The target was the bacterial quinol monooxygenase YgiN: MVKLAILAKLEAKPGKENELAELLINALPLVQQELGTVSWYALKLGPTTFGIFDTFESEESRQTHLSGKLVAALMSAADDLFEPEPSIELAEIIAFK

The starting binder was a nanobody: QVQLVESGGGLVRTGGSLRLSCAASGSKSRLSLFKWYRQAPGLQREWIATILFNGPVDYASSVEGRFTGSRENEETVYLYLNNLEPEDTAVYYCEVYDMKTRESYWGQGTQVTVSS

Predicted starting complex, target first:
């Protein structure tokens, strides 16, 4: 049962919007290898603004995700694709369906 | 290469407080995390807190509410240990984790001993 989430917001650099979208779409196989990441959503919030929302059952699983291959791929792209650095919010899930 | 030095450990009475610090020197990414762990004798190393590059802190449930992590700058973080109990006795370790490369660097640890 999920208890925890991360909410991240990514702002694409001008002209990098499509490349960022493709990175997020192509990252799905990496997160599918993460047994502790229960749900993962890549979101388009506006023309240049993207989000990631993901859910976990434990702090350990959230910690594993932060140290995983998907996050590393995103952070490796940070200087080229987003400005400023991603905002990352750590959340407790108080209701779900 | 990154070198880490933990400090601030010592002997304290039950209910007391300590401030641990972790200072990282050398080149590292600005997208690095500082993580705190502890290891009591005969037990596995336990993750206790992660301080994100942008300030948020994630805590293990065992220490939430009693321990507070903070980041002074890109090179230095603190862990405030409050309401200490004998069960908190351990060597406390700092790890710097580079989120881009997935490389880890560790300090030597600082001893915290909580007496009755």
């Amino acid at each position: 049962m999920v208890k925890l989430a991360i909410l991240a917001k990514l702002e694409a650099k001008p002209g990098k919007e499509n490349e960022l979208a493709e990175l997020l779409i192509n990252a799905l196989p990496l997160v599918q290898q993460e047994l502790g990441t229960v749900s993962w959503y890549a979101l388009k919030l506006g023309p240049t603004t993207f989000g990631i929302f993901d859910t976990f059952e434990s702090e350990e699983s959230r910690q594993t995700h932060l140290s995983g291959k998907l996050v590393a791929a995103l952070m490796s792209a940070a200087d080229d694709l987003f400005e400023p650095e991603p905002s990352i919010e750590l959340a407790e899930i108080i209701a779900f369906k | 290469q990154v070198q880490l030095v933990e400090s601030g450990g010592g002997l304290v009475r039950t209910g007391g407080s300590l401030r641990l610090s972790c200072a990282a020197s050398g080149s590292k990414s600005r997208l690095s995390l500082f993580k705190w762990y502890r290891q009591a004798p005969g037990l596995q190393r336990e993750w206790i807190a992660t301080i994100l590059f942008n300030g948020p802190v994630d805590y293990a449930s065992s220490v939430e509410g009693r321990f507070t992590g903070s980041r002074e700058n890109e090179e230095t973080v603190y862990l405030y240990l409050n309401n200490l109990e004998p069960e908190d006795t351990a060597v406390y370790y700092c790890e710097v984790y580079d989120m881009k490369t997935r490389e880890s660097y560790w300090g030597q640890g600082t001893q915290v001993t909580v007496s009755s």

The site spanned a helical stretch of the target from Glu59 to Asp79, a loop bearing Glu85 and Pro86, and a strand bearing Ile88 and Leu90. The nanobody met it with all three CDR loops and part of its framework. Residues are numbered sequentially along each chain, not by an antibody scheme. All structures and binding effects described here were computed, not measured in a laboratory.

The first candidate put histidine in place of Tyr97 and arginine in place of Lys100, both in CDR3. With these edits, the target was predicted to be engaged better than by the starting design. His97 still lay against the target's Ser67, though without tyrosine's hydrogen bond to its backbone. Arg100, like lysine, rested on the target's Met75 and Ser76 and paired with Asp79. The contacts offered no clear reason for the gain. Both edits were carried forward.

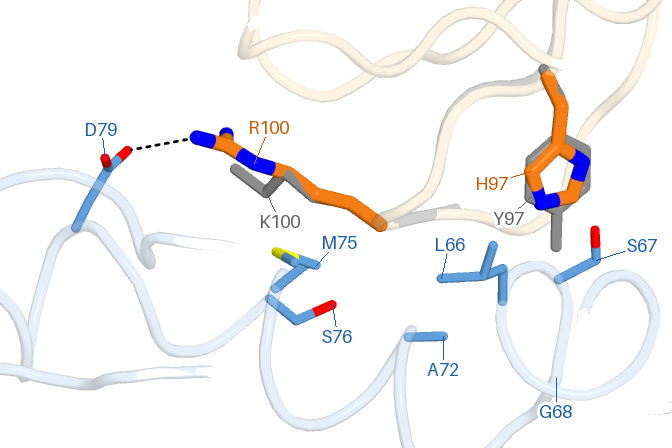
Histidine for Tyr97 and arginine for Lys100 near Ser67, Met75, Ser76 and Asp79, with old side chains gray, new ones orange and target residues blue. Only one of the repeated predictions is pictured each time, with dashes for its possible hydrogen bonds; only those that persist from model to model count as bonds in the text.

Next came lysine in place of Arg30 in CDR1 and glycine in place of Met99 in CDR3. For predicted binding, the pair was strongly detrimental. Arg30 had formed salt bridges with the target's Asp79 and Glu85, and Met99 had touched its Met75. The variant could not be placed reliably on the target. Glycine may have removed nonpolar contact and loosened the loop, but its effect was not isolated.

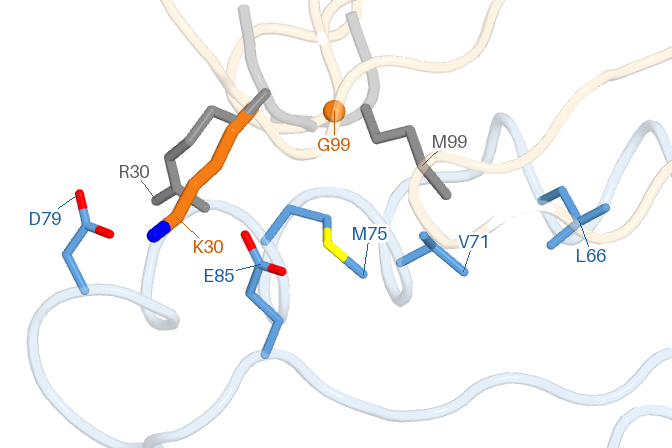
Lysine for Arg30 and glycine for Met99, with the target's Met75, Asp79 and Glu85.

With valine in place of Met99 and tyrosine in place of Arg100, the predicted strength of binding shrank sharply. Again no dependable binding geometry emerged. Both original side chains had lain against the target's Met75. Valine has less reach than methionine, and tyrosine lacks a positive charge to offer Asp79, so either could have contributed.

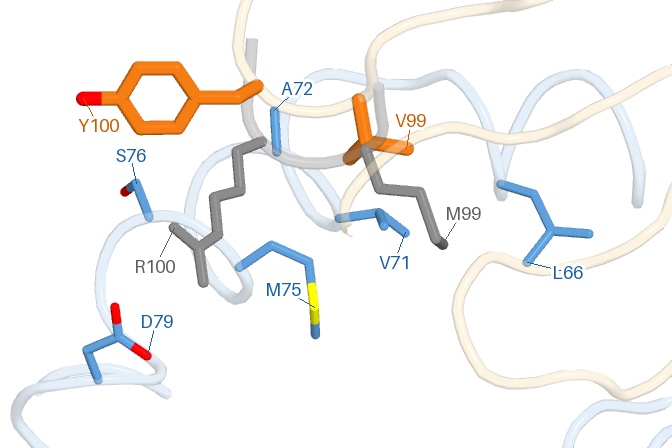
Valine for Met99 and tyrosine for Arg100, with the target's Met75, Ser76 and Asp79.

With tyrosine in place of Leu31 in CDR1, the modelled nanobody engaged the target better than the best design so far. Leucine had rested on the target's Met75, whereas tyrosine also covered Ala78, Glu85 and Pro86. A broad ring with a polar tip plausibly suited this patch, where nonpolar surface bordered acidic side chains. The edit was kept.

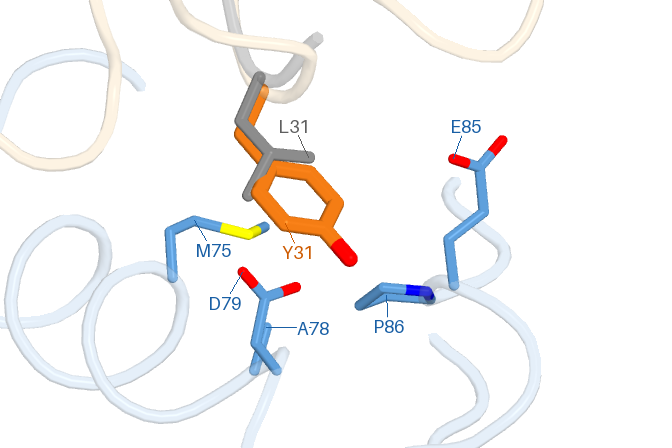
Tyrosine for Leu31, with the target's Met75, Ala78, Glu85 and Pro86.

Asparagine in place of Tyr31, with alanine in place of Leu52 in CDR2, was highly detrimental to computed binding. Asn31 only grazed the target's Met75, and Ala52 gave up leucine's contacts with Ile88 and Leu90. The binder's Asn54 also lost a hydrogen bond to the backbone of Ile88. Shortening both side chains probably left too little nonpolar surface buried.

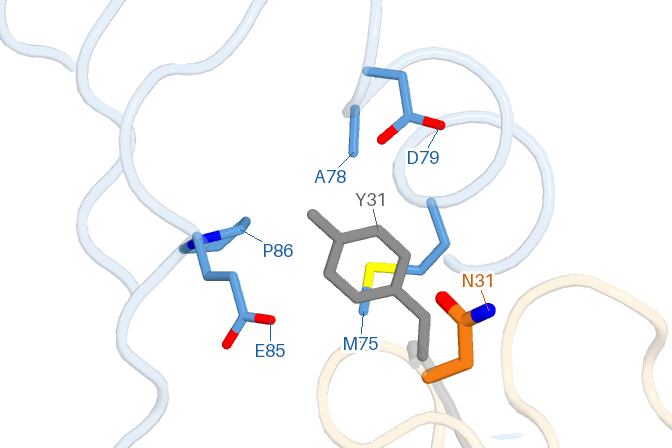
Asparagine for Tyr31, with the target's Met75, Ala78, Glu85 and Pro86.

For the candidate with leucine in place of Asn54 in CDR2 and asparagine in place of Arg100, expected binding weakened greatly. Its position on the target was uncertain. Leucine's side chain cannot hydrogen-bond, as Asn54 had with the target's Ile88 backbone, and asparagine offered less surface than arginine to Met75 and Ser76.

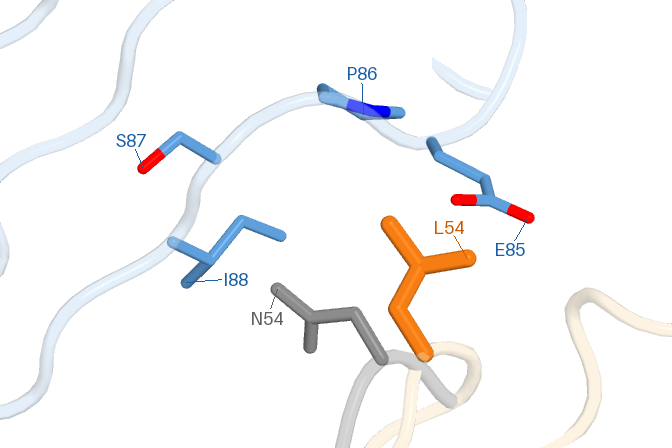
Leucine for Asn54, with the target's Pro86, Ser87 and Ile88.

With arginine in place of Tyr31 and asparagine in place of Arg102 in CDR3, the target was predicted to be engaged far worse than by the best design so far. Arg31 kept contact with the target's Met75 and formed salt bridges with Asp79 and Glu85, but left Ala78 and Pro86. Arg102 had hydrogen-bonded to the target's Ser67 backbone and stretched over Gly68, Lys69 and Ala72; asparagine retained only Ala72. The new charge pairs apparently did not repay these losses.

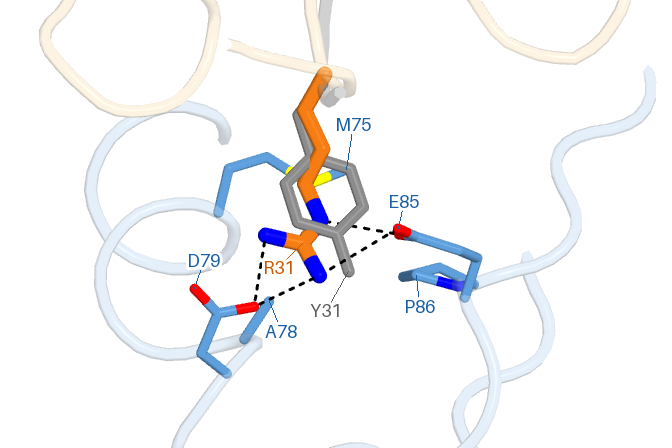
Arginine for Tyr31, with the target's Met75, Asp79 and Glu85.

Phenylalanine in place of Pro56 in CDR2, together with tryptophan in place of Arg100, was very unfavorable for modelled binding. Proline had only brushed the target's Ile88, while arginine had lain along Met75 and Ser76. No convincing complex was obtained, so crowding by the rings and loss of proline's backbone restraint remained only possibilities.

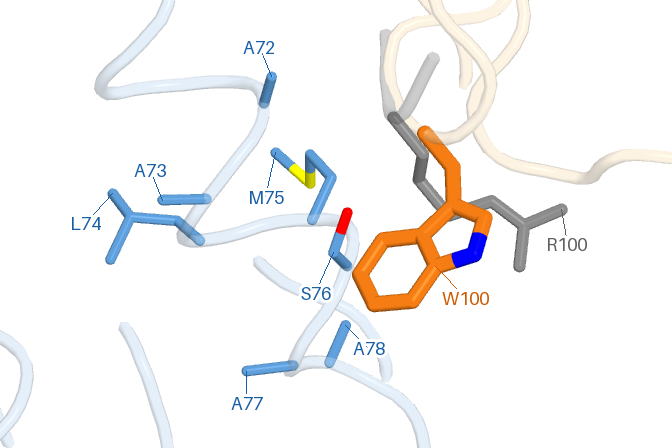
Tryptophan for Arg100, laid onto the earlier design's pose beside the target's Ala72, Met75 and Ser76.

With aspartate in place of Tyr31 and asparagine in place of Leu52, the computed strength of binding fell steeply. Asp31 scarcely reached the target's Met75 and brought negative charge to an acidic neighborhood. Asn52 touched the target's Leu90 but no longer Ile88, and the binder's Phe53 lost Met75 and Glu85. Small polar groups seemed poor partners for these nonpolar residues.

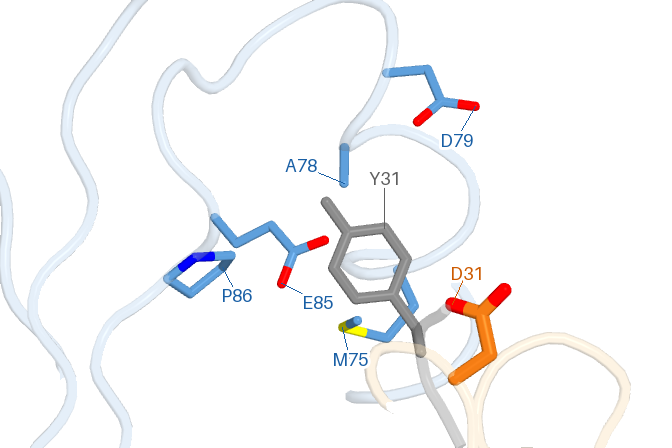
Aspartate for Tyr31, with the target's Met75, Asp79 and Glu85.

With valine in place of Phe53 and tryptophan in place of Pro56, both in CDR2, predicted engagement was much poorer than for the best design so far. Phenylalanine had bridged the target's Met75, Glu85 and Ile88, whereas valine made no lasting contact. Trp56 reached the target's Leu90, but the binder's Tyr31 slipped off Ala78 and Pro86. Bulk at position 56 apparently could not replace a ring at 53.

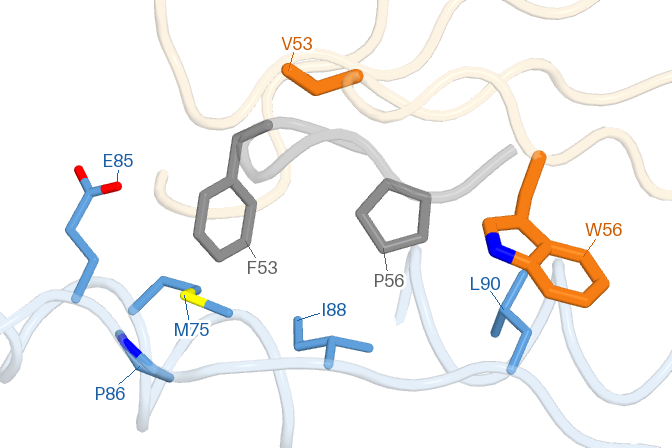
Valine for Phe53 and tryptophan for Pro56, with the target's Met75, Glu85, Ile88 and Leu90.

Leucine in place of Tyr31 and lysine in place of Arg100, both starting residues, were together detrimental to expected binding. Lysine touched the target's Met75 and Ser76 just as arginine had. Leucine kept Met75 and Glu85 but missed Ala78 and Pro86, in keeping with the advantage tyrosine had shown on its own.

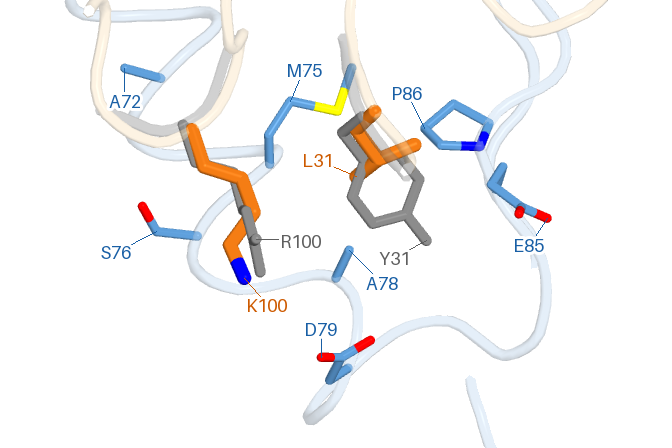
Leucine for Tyr31 and lysine for Arg100, with the target's Met75, Ser76, Ala78 and Pro86.

For the variant with tyrosine in place of Leu33 in CDR1 and asparagine in place of Arg102, modelled binding weakened markedly. Tyr33 made fuller contact with the target's Leu66, but the binder's Phe53 lost Met75. Asn102 merely skimmed the target's Ser67 and Ala72, without the backbone hydrogen bond. Both candidates containing Asn102 had fared poorly, suggesting that it was too short, though it was never tested alone.

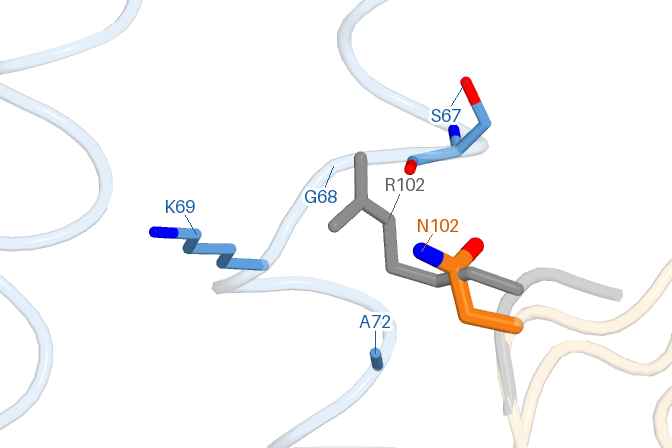
Asparagine for Arg102, with the target's Ser67, Gly68, Lys69 and Ala72.

With histidine in place of Tyr31 and asparagine in place of His97, the target was expected to be held less well than by the best design so far. His31 touched the target's Met75 and hydrogen-bonded to Glu85, but fell short of Ala78 and Pro86. Asn97 kept only marginal contact with the target's Ser67. The added hydrogen bond seemingly did not offset the lost coverage.

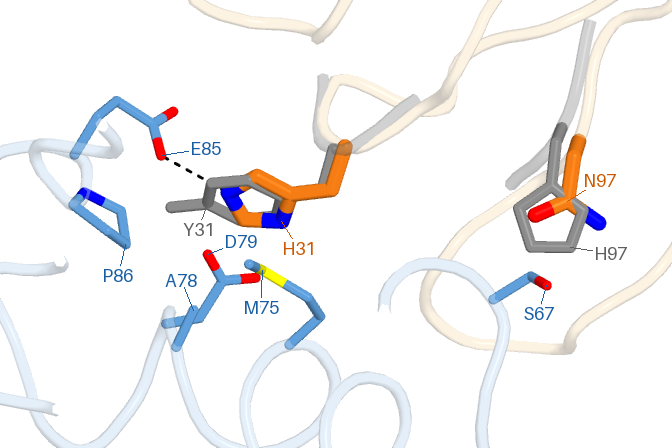
Histidine for Tyr31 and asparagine for His97, with the target's Ser67, Met75 and Glu85.

For predicted binding, valine in place of Tyr31 with glutamine in place of Arg102 was detrimental. Valine reached only the target's Met75. Glutamine lost Gly68 but preserved the hydrogen bond to the target's Ser67 backbone and contact with Lys69 and Ala72. Its extra length may explain why this setback was milder than those involving Asn102, although the accompanying edits differed.

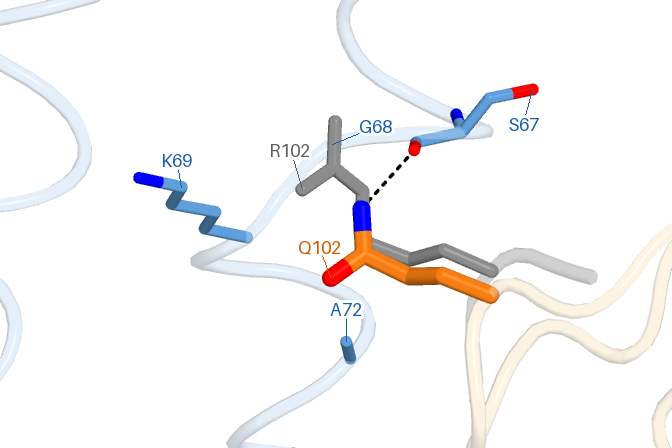
Glutamine for Arg102, with the target's Ser67, Gly68, Lys69 and Ala72.

With glutamine in place of Arg30 and serine in place of Thr50 in CDR2, the computed strength of binding stayed about the same. Gln30 gave up the salt bridge to the target's Asp79, while Ser50 kept the hydrogen bond to Gln63 with less packing. Amid small shifts elsewhere, the charge at position 30 appeared dispensable. Neither edit was adopted.

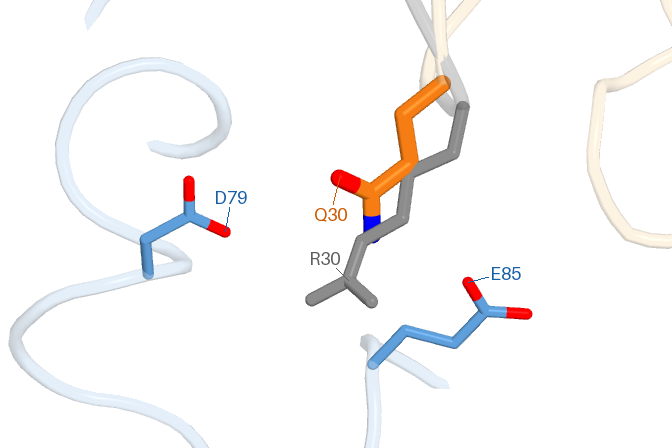
Glutamine for Arg30, with the target's Asp79 and Glu85.

With leucine in place of Ser29 and threonine in place of Ser32, both in CDR1, predicted engagement surpassed that of the best design so far. Neither position held steady contact with the target before or after. The binder's Leu33 settled onto the target's Leu66, while Tyr31 lost Pro86. The loop may have adjusted its shape, but the contacts did not establish a cause. Both edits were retained.

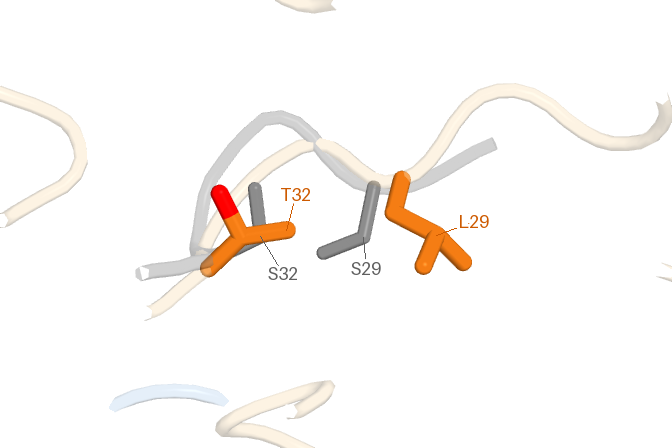
Leucine for Ser29 and threonine for Ser32, with no target residue near enough to be drawn.

Isoleucine in place of Leu52, with tyrosine in place of Phe53, was beneficial for modelled binding. Ile52 maintained contact with the target's Ile88 and Leu90. Tyr53 preserved the ring's contacts with Met75, Glu85 and Ile88 and added a hydrogen bond to the target's Pro86 backbone. That bond, gained without sacrificing packing, was a plausible cause, though the edits were not separated. Both were kept.

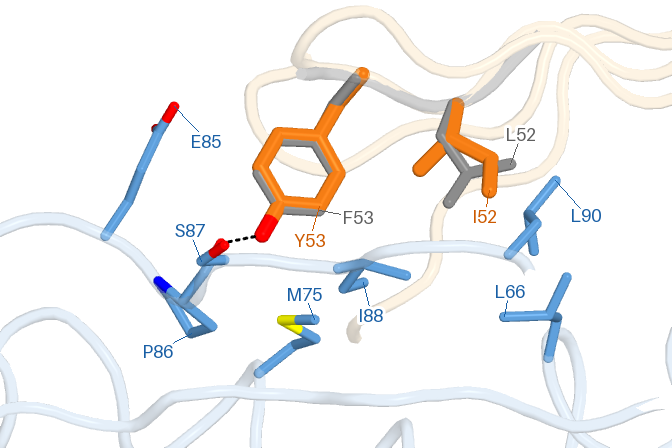
Isoleucine for Leu52 and tyrosine for Phe53, with the target's Met75, Pro86, Ile88 and Leu90.

This candidate was the best overall, combining Leu29, Tyr31, Thr32, Ile52, Tyr53, His97 and Arg100. It was predicted to bind far better than the starting nanobody, through a confidently modelled interface.

Its sequence was: QVQLVESGGGLVRTGGSLRLSCAASGSKLRYTLFKWYRQAPGLQREWIATIIYNGPVDYASSVEGRFTGSRENEETVYLYLNNLEPEDTAVYYCEVHDMRTRESYWGQGTQVTVSS

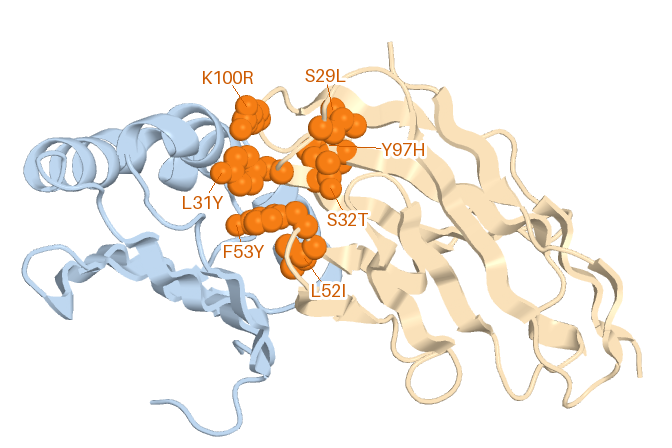
The whole final complex, with the target pale blue, the binder pale orange and side chains that differ from the start as orange spheres.

The predictions favored a binder that surrounded the target's Met75 with large side chains: tyrosines at 31 and 53, methionine at 99 and arginine at 100. In the final model, Tyr31 and Arg100 also met the target's Asp79, by a hydrogen bond and a salt bridge respectively. Only the gain from Tyr31 was isolated. Elsewhere, the models favored a branched nonpolar residue at 52 against the target's Ile88 and Leu90, and a long hydrogen-bond donor at 102 reaching its Ser67 backbone. The binder's Trp47, Thr50 and Asp58, around the target's Gln63, completed the interface.

The predictions disfavored candidates with small side chains at 31, 52, 53 or 99, asparagine at 102, an uncharged residue at 100, or a bulky ring at 56, although all of these came from paired edits. Polar contacts appeared most useful when they were added to close packing and did not displace it.